A nanobody against aminopeptidase N, swap by swap

The starting design was a 120-residue nanobody set against strands and loops of aminopeptidase N from the ant Camponotus floridanus. All structures and effects described here came from computational prediction, and none was measured.

The target sequence, possibly a single domain, was: MQSVLDVSIQSIYNLEDKIINWTQLNHYPVINIKRTYNTNWLNVSIENSTNMWIFVNITTQSHSNLNKTLPKVWLLPHKPYQLQTIDFIDKNDWVLANIQSGCYRVNYDAENWSRLSKYLNFNAFDNIHVLDRAKIIDDTFHFLMTGRLNSTVFLDISHYLCRDADYIAWYPMFKNLEYMSNFFVFPESALIKV

The starting nanobody was: QVQLVESGGGLVQAGGSLRLSCAASGSIADMAVVGWYRQAPGKQREVVATSDEQGFALYADSVKGRFTISRDNDKNTVDLQMNNLKPEDTADYYCRAIRQLGEDELDDYWGQGTQVTVSS

Backbone model:
């Protein structure tokens, strides 16, 4: 029993290094994912163009267990935006973007954040990979602190952590709260008073 | 500004093949997405196949392996090859093209449709 716990702890620390790299790079470029819900289009863009090709892998709520075809998105140095249809998927799904070629933050439209929040809080949150759950916490905290996200959105999303016992999912919250404790009252306390 | 005209619809027996063609009055080379949609009587319009500007194709599960979308930027056409047709493929088929002019600006074009009937 004790040796199994020790191996599990070491595995967590190895994953912790990957998450630490993401959370310590606060100035990563932002990819915006804006959905039009009437026409079911996905507009993908990057705020600061790069000289690199960026592949954005889109996943959806219903895709993971059905082997469905997913949209492909490429952002290019000369065209840092792309429109893509998601008509092939359920109109009520949330979408989640992953960028495997580097470190980028991802912001969504308000409705997609709301869908993610409801899913994390009231559904089987562990259908979303633990690294993706951690990234959601880290990105939403960054957007809260930079004035890009309403505080109620961050608080609602982060509330799901009451259900999550995985240290990896919690790690960005611990680092963000440690950062906040050095300089001012936690954002949750300040925003609750408002 | 861009008009889309479908052709190639008609009556075909189950198991047969049909090729739909969509001719554009202007360039399709810079269209972000082109595709085919269908609407059966009493049902909502649904996507059948799309091709993005890199030529990557997506298909509805119900037609995957039977239908093939192709885009000819020189002829400004979007074709749908439909093989092994089934009665449930009976619908009005519509061509669609989307041009993205900027991050927040797009043009959305639809054709008038062509009827496909698959008899059992």
């Amino acid at each position: 029993m004790q040796s199994v716990l020790d191996v599990s702890i070491q595995s967590i620390y190895n994953l912790e290094d990957k998450i630490i790299n993401w959370t310590q790079l606060n100035h990563y470029p932002v990819i915006n994912i804006k959905r039009t819900y009437n026409t079911n289009w996905l507009n993908v863009s990057i705020e600061n163009s790069t000289n690199m090709w960026i592949f954005v892998n889109i996943t959806t709520q219903s895709h993971s267990n059905l082997n469905k075809t997913l949209p492909k998105v490429w952002l290019l140095p000369h065209k840092p935006y792309q429109l893509q249809t998601i008509d092939f998927i359920d109109k009520n799904d949330w979408v989640l973007a992953n960028i495997q070629s580097g470190c980028y933050r991802v912001n969504y439209d308000a409705e997609n954040w709301s869908r993610l929040s409801k899913y994390l809080n009231f559904n089987a949150f562990d259908n979303i990979h633990v690294l993706d759950r951690a990234k959601i916490i880290d990105d939403t905290f960054h957007f809260l602190m930079t004035g890009r996200l309403n505080s109620t959105v961050f608080l609602d999303i982060s509330h799901y952590l009451c259900r999550d016992a995985d240290y990896i999912a919690w790690y960005p919250m611990f680092k963000n709260l440690e950062y906040m404790s050095n300089f001012f009252v936690f954002p949750e306390s300040a925003l609750i008073k408002v | 500004q861009v008009q889309l005209v479908e052709s190639g619809g008609g009556l075909v027996q189950a198991g047969g093949s049909l090729r739909l063609s969509c001719a554009a009055s202007g360039s399709i080379a810079d269209m972000a997405v082109v595709g085919w949609y269908r609407q059966a009587p009493g049902k909502q319009r649904e996507v059948v196949a799309t091709s993005d500007e890199q030529g990557f194709a997506l298909y509805a599960d119900s037609v995957k392996g039977r239908f093939t979308i192709s885009r000819d930027n020189d002829k400004n056409t979007v074709d749908l090859q439909m093989n092994n047709l089934k009665p449930e493929d009976t619908a009005d088929y519509y061509c669609r093209a989307i041009r993205q002019l900027g991050e927040d600006e797009l043009d959305d074009y639809w054709g008038q449709g062509t009827q496909v009937t698959v008899s059992s």

Residues are numbered sequentially along each chain, not by an antibody scheme. In CDR1, the binder's V33 rested on target W41. In CDR3, R96 and I98 also met W41, while I98, Q100 and L106 gathered around target L83, and Q100 and E103 hydrogen-bonded to the target's strands. CDR2 stretched from target K79 and Q82 across to T69 and F88. The binder's framework took part too, with Y37 and V47 lying against target D87, which formed a salt bridge with binder R96. This design was the current lead until a variant beat it.

For L58T, in CDR2, predicted binding to the target was lower. The leucine had nestled against target T69, P71 and F88. The variant could not be placed reliably, so its contacts were unknown, but a shorter, more polar threonine would plausibly cover that largely nonpolar patch less well.

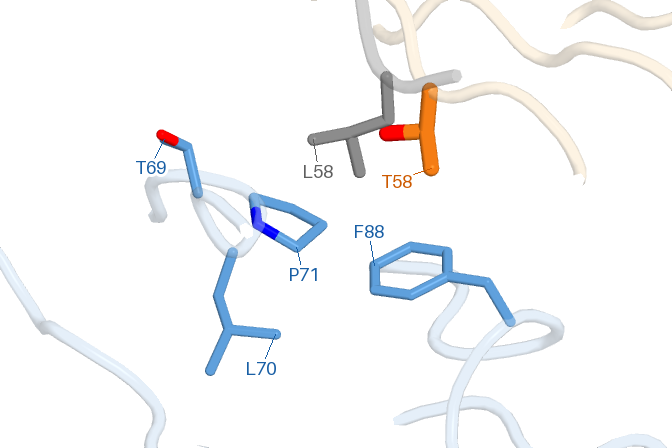
L58T beside target T69, L70, P71 and F88, with the old side chain gray, the new one orange and target residues blue. These views use one predicted model apiece and draw its polar contacts as dashes; the text counts only contacts that most of the models share.

The binder was changed by G102I, in CDR3, and modelled binding was impaired. The glycine had only grazed target Y81, and no dependable arrangement emerged for isoleucine. Glycine allows backbone shapes that a branched residue resists, which may have mattered in this loop.

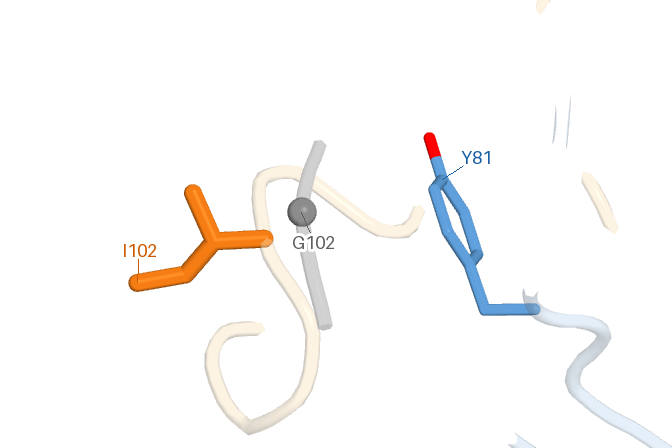
G102I beside target Y81.

L58W was predicted to make the binder less potent at binding than the current lead. Tryptophan offered more nonpolar surface for target T69, P71 and F88, yet its placement was uncertain. With both a smaller and a larger residue losing, the patch seemed to prefer leucine's size and shape.

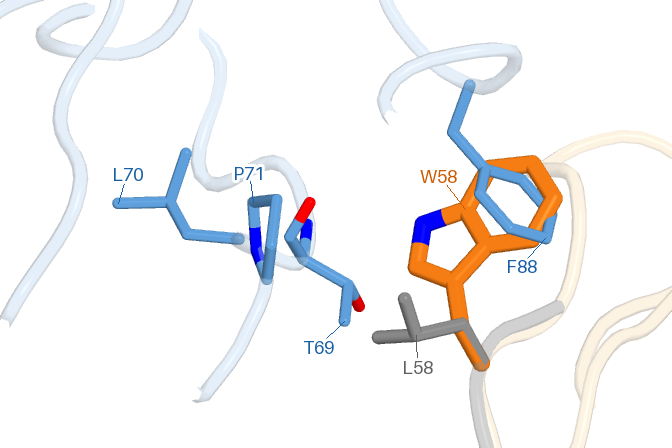
L58W, laid onto the earlier design's pose, with target T69, L70, P71 and F88.

The consequence of T50Y, in CDR2, was a loss in computed binding. Threonine had sat against target T85 and F88. The much larger tyrosine may have crowded them, though there was no trustworthy complex to confirm it.

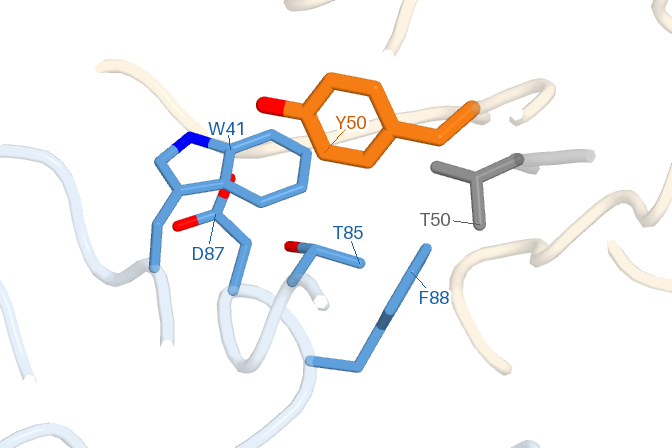
T50Y with target W41, T85, D87 and F88.

Carrying I98F, the binder was expected to bind worse than the current lead. Isoleucine had touched target W41 and L83, whereas the variant had no clear binding position. Both side chains are hydrophobic, so the ring's bulk or shape was the likelier problem.

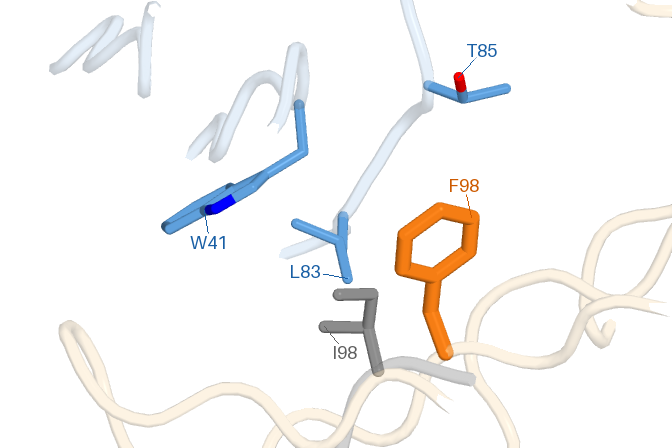
I98F with target W41, L83 and T85.

For A32S, D52T and L58F together, predicted binding was lower. Binder A32 had brushed target L83, and D52 had lain loosely by target K72, Q82 and Q84. The new contacts could not be established. Losing L58 again fitted the earlier pattern, but any of the three swaps could have contributed.

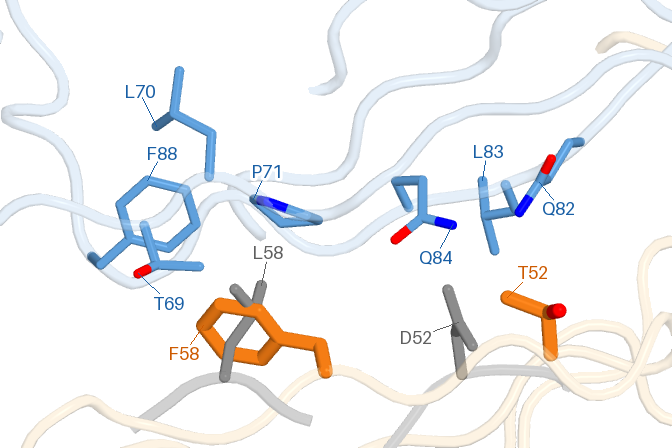
L58F and D52T with target T69, P71, Q82, Q84 and F88.

The binder was given F56M and Q100R, and modelled binding suffered. F56 had leaned on target K72. Q100 had lain against target Y81 and L83 while hydrogen-bonding to N43 and the L83 backbone. Glutamine's amide both donates and accepts hydrogen bonds, whereas arginine's longer side chain only donates. That may have disrupted the network, although the complex was too uncertain to tell and F56M was not tested separately.

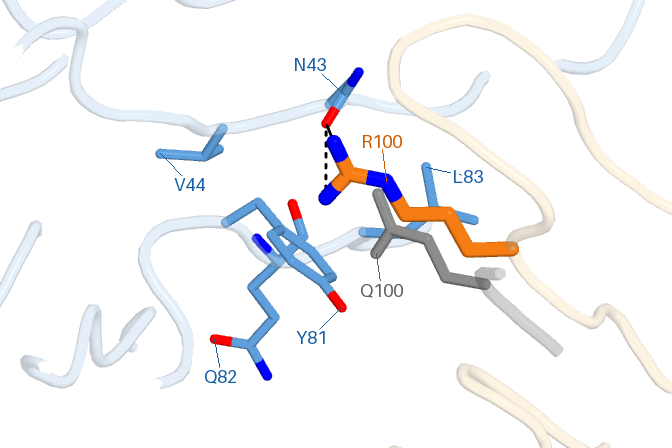
Q100R with target N43, V44, Y81, Q82 and L83.

V33I with I98V made the binder far more potent in predicted binding, and this variant became the current lead. The larger I33 kept target W41 and also reached Q84. The smaller V98 kept W41 but gave up close contact with target L83, and binder L106 now met W41 as well. One carbon added and one removed may have let the hydrophobic cluster settle better around the tryptophan, but neither swap could be credited alone.

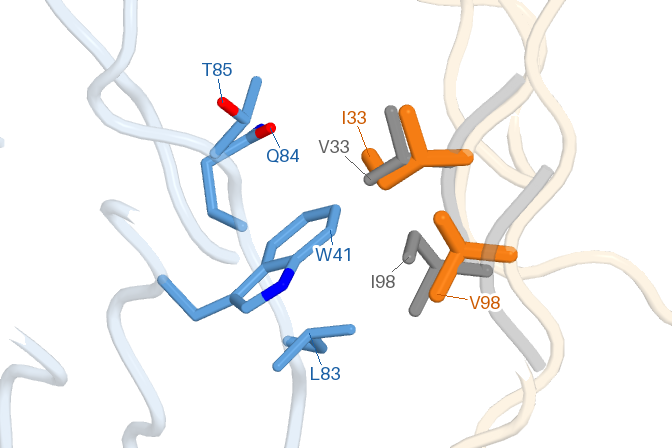
V33I and I98V with target W41, L83, Q84 and T85.

L106I brought a gain in computed binding and was carried forward. Isoleucine touched target W41 and L83, just as leucine had. Nearby, binder I33 picked up target L83 and T85, binder E103 settled against target S45, and binder R96 lost its contact with W41. Moving the side chain's branch point closer to the backbone apparently helped the neighbors fit.

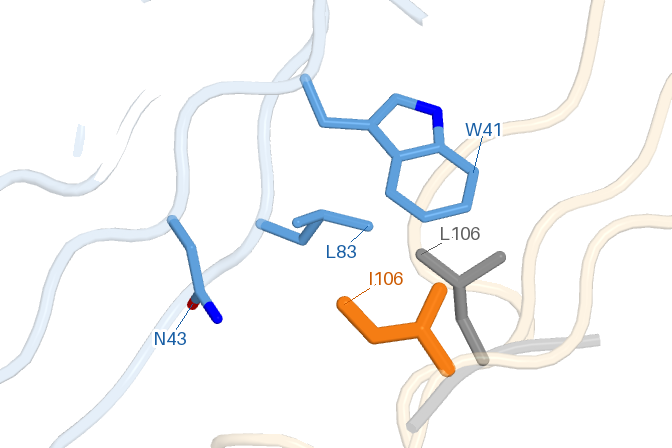
L106I with target W41, N43 and L83.

Carrying T50I and Y59R, the binder was predicted to bind far worse than the current lead. T50 had rested on target T85 and F88, while Y59 had only skimmed F88. No convincing complex resulted. Added bulk or a lost hydroxyl at position 50 was a reasonable suspect, though the new charge at 59 could not be excluded.

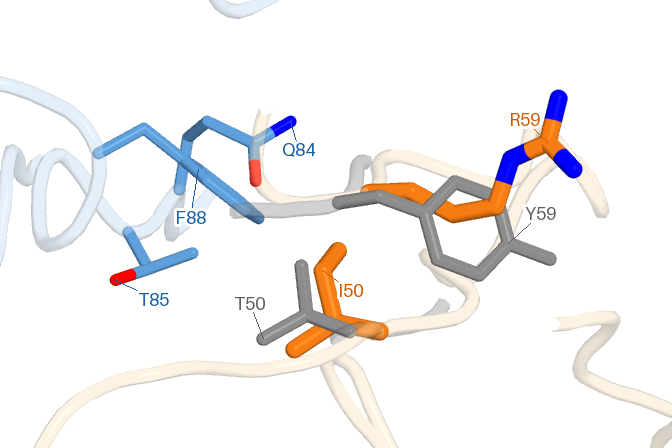
T50I and Y59R with target Q84, T85 and F88.

For D52G with E53G, modelled binding was lower. In the current lead, D52 hydrogen-bonded to target Q84 and E53 formed a salt bridge with target K79. Neither glycine held a lasting contact. New packing of binder Q54 on target W74, and of binder R96 on target W41, seemingly did not repay the lost polar bonds. Adjacent glycines may also have loosened CDR2.

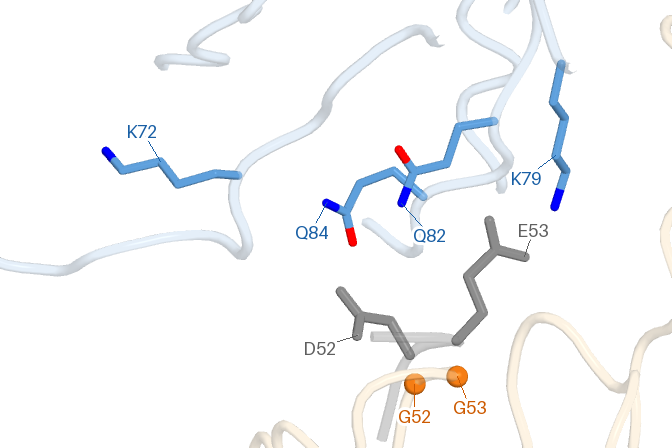
D52G and E53G with target K72, K79, Q82 and Q84.

The binder was changed by Q54F, Y59A and D107Y, and predicted binding was enhanced, so all three entered the current lead. Q54 had hydrogen-bonded to target Q82, whereas F54 laid its ring against both Q82 and the nonpolar target L76. Position 59 stayed at the fringe of target F88, and position 107 had no consistent partner before or after. The contacts pointed toward F54, but no variant isolated its effect.

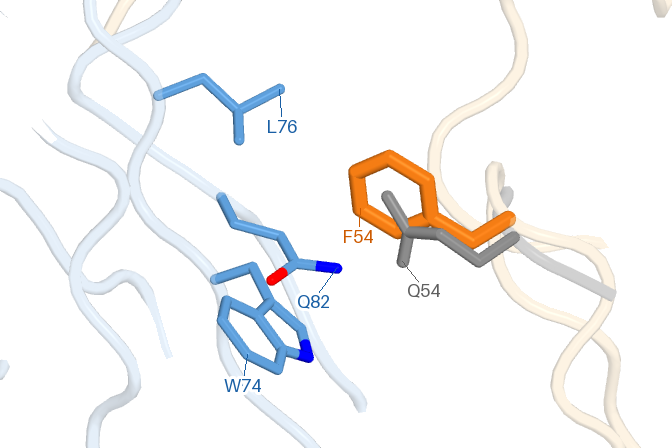
Q54F with target W74, L76 and Q82.

T50G with F56Y was expected to leave the binder far less potent at binding. Glycine lost target T85 and scarcely reached F88, while Y56 lay on target K72 as phenylalanine had. The backbone of binder L101 gained a hydrogen bond to target Y81. A gap at position 50 was the more visible explanation for the loss, although the added hydroxyl at 56 might also have carried a cost.

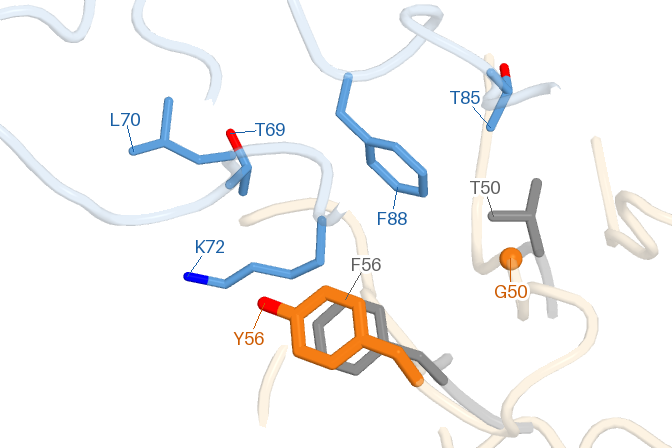
F56Y and T50G with target T69, L70, K72, T85 and F88.

T50V alone produced a loss in computed binding. Valine is nearly threonine's shape and still met target T85 and F88, and binder L101 again gained a backbone hydrogen bond to target Y81. The contacts therefore did not explain the result. Taken with the other swaps here, it suggested that threonine's hydroxyl mattered as well as its size.

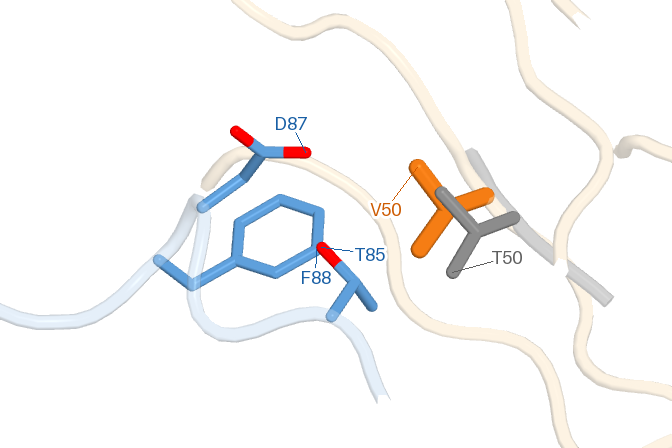
T50V with target T85, D87 and F88.

Carrying A32I, in CDR1, the binder was modelled to bind worse than the current lead. Isoleucine turned a glancing contact with target L83 into close packing, and binder D104 gained a salt bridge with target K34. However, binder T50 came away from target T85, and binder F54 from target Q82. Filling one space may have shifted CDR2 out of its seat, a reminder to look beyond the swapped residue.

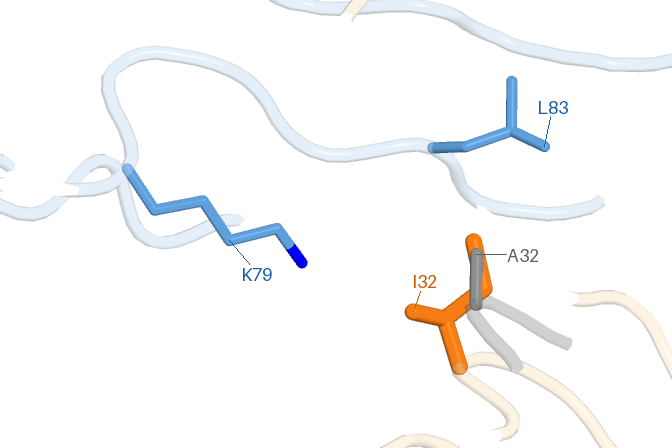
A32I with target K79 and L83.

For A59K, predicted binding held about steady, and the current lead kept its alanine. Both side chains made only marginal contact with target F88, so the lysine probably had little to gain or disturb.

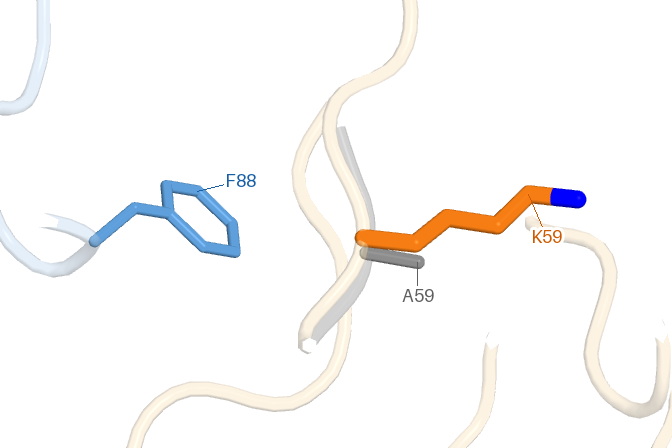
A59K beside target F88.

The best design overall carried V33I, Q54F, Y59A, I98V, L106I and D107Y. It was predicted to bind far better than the starting design, with moderate confidence in the modelled interface.

Its sequence was: QVQLVESGGGLVQAGGSLRLSCAASGSIADMAIVGWYRQAPGKQREVVATSDEFGFALAADSVKGRFTISRDNDKNTVDLQMNNLKPEDTADYYCRAVRQLGEDEIYDYWGQGTQVTVSS

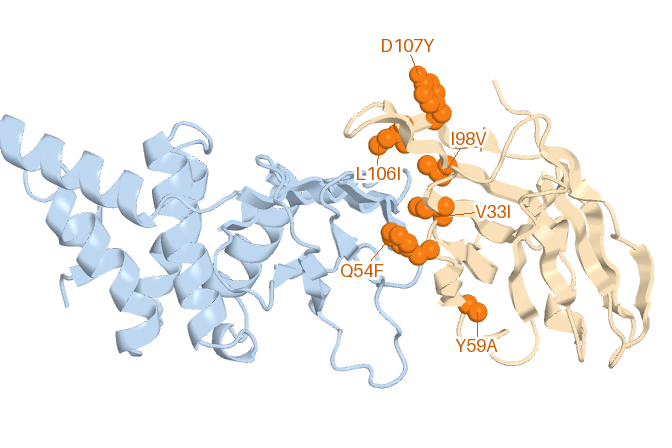
The whole final complex, with the target pale blue, the binder pale orange and side chains that differ from the start as orange spheres.

Against this target, the predictions favored compact, branched hydrophobic residues over the strands, with binder V98 and I106 on target W41 and L83, and binder I33 along target L83, Q84 and T85. Around target F88, they favored threonine at binder position 50 and leucine at 58. The best design also set the rings of F54 and F56 against target L76 and K72, respectively.

Polar pairings surrounded this packing. Binder Y37 and R96 held target D87, D52 and E53 engaged target Q84 and K79, and Q100 and E103 bonded to the strand carrying target N43 and S45. Binder positions 59 and 107 made little or no direct contact.

The predictions argued against replacing the binder's T50 or L58, stripping its acidic pair at 52 and 53, placing phenylalanine at 98, or putting isoleucine at 32 or 102. Within the hydrophobic cluster, they favored small adjustments of shape over added bulk.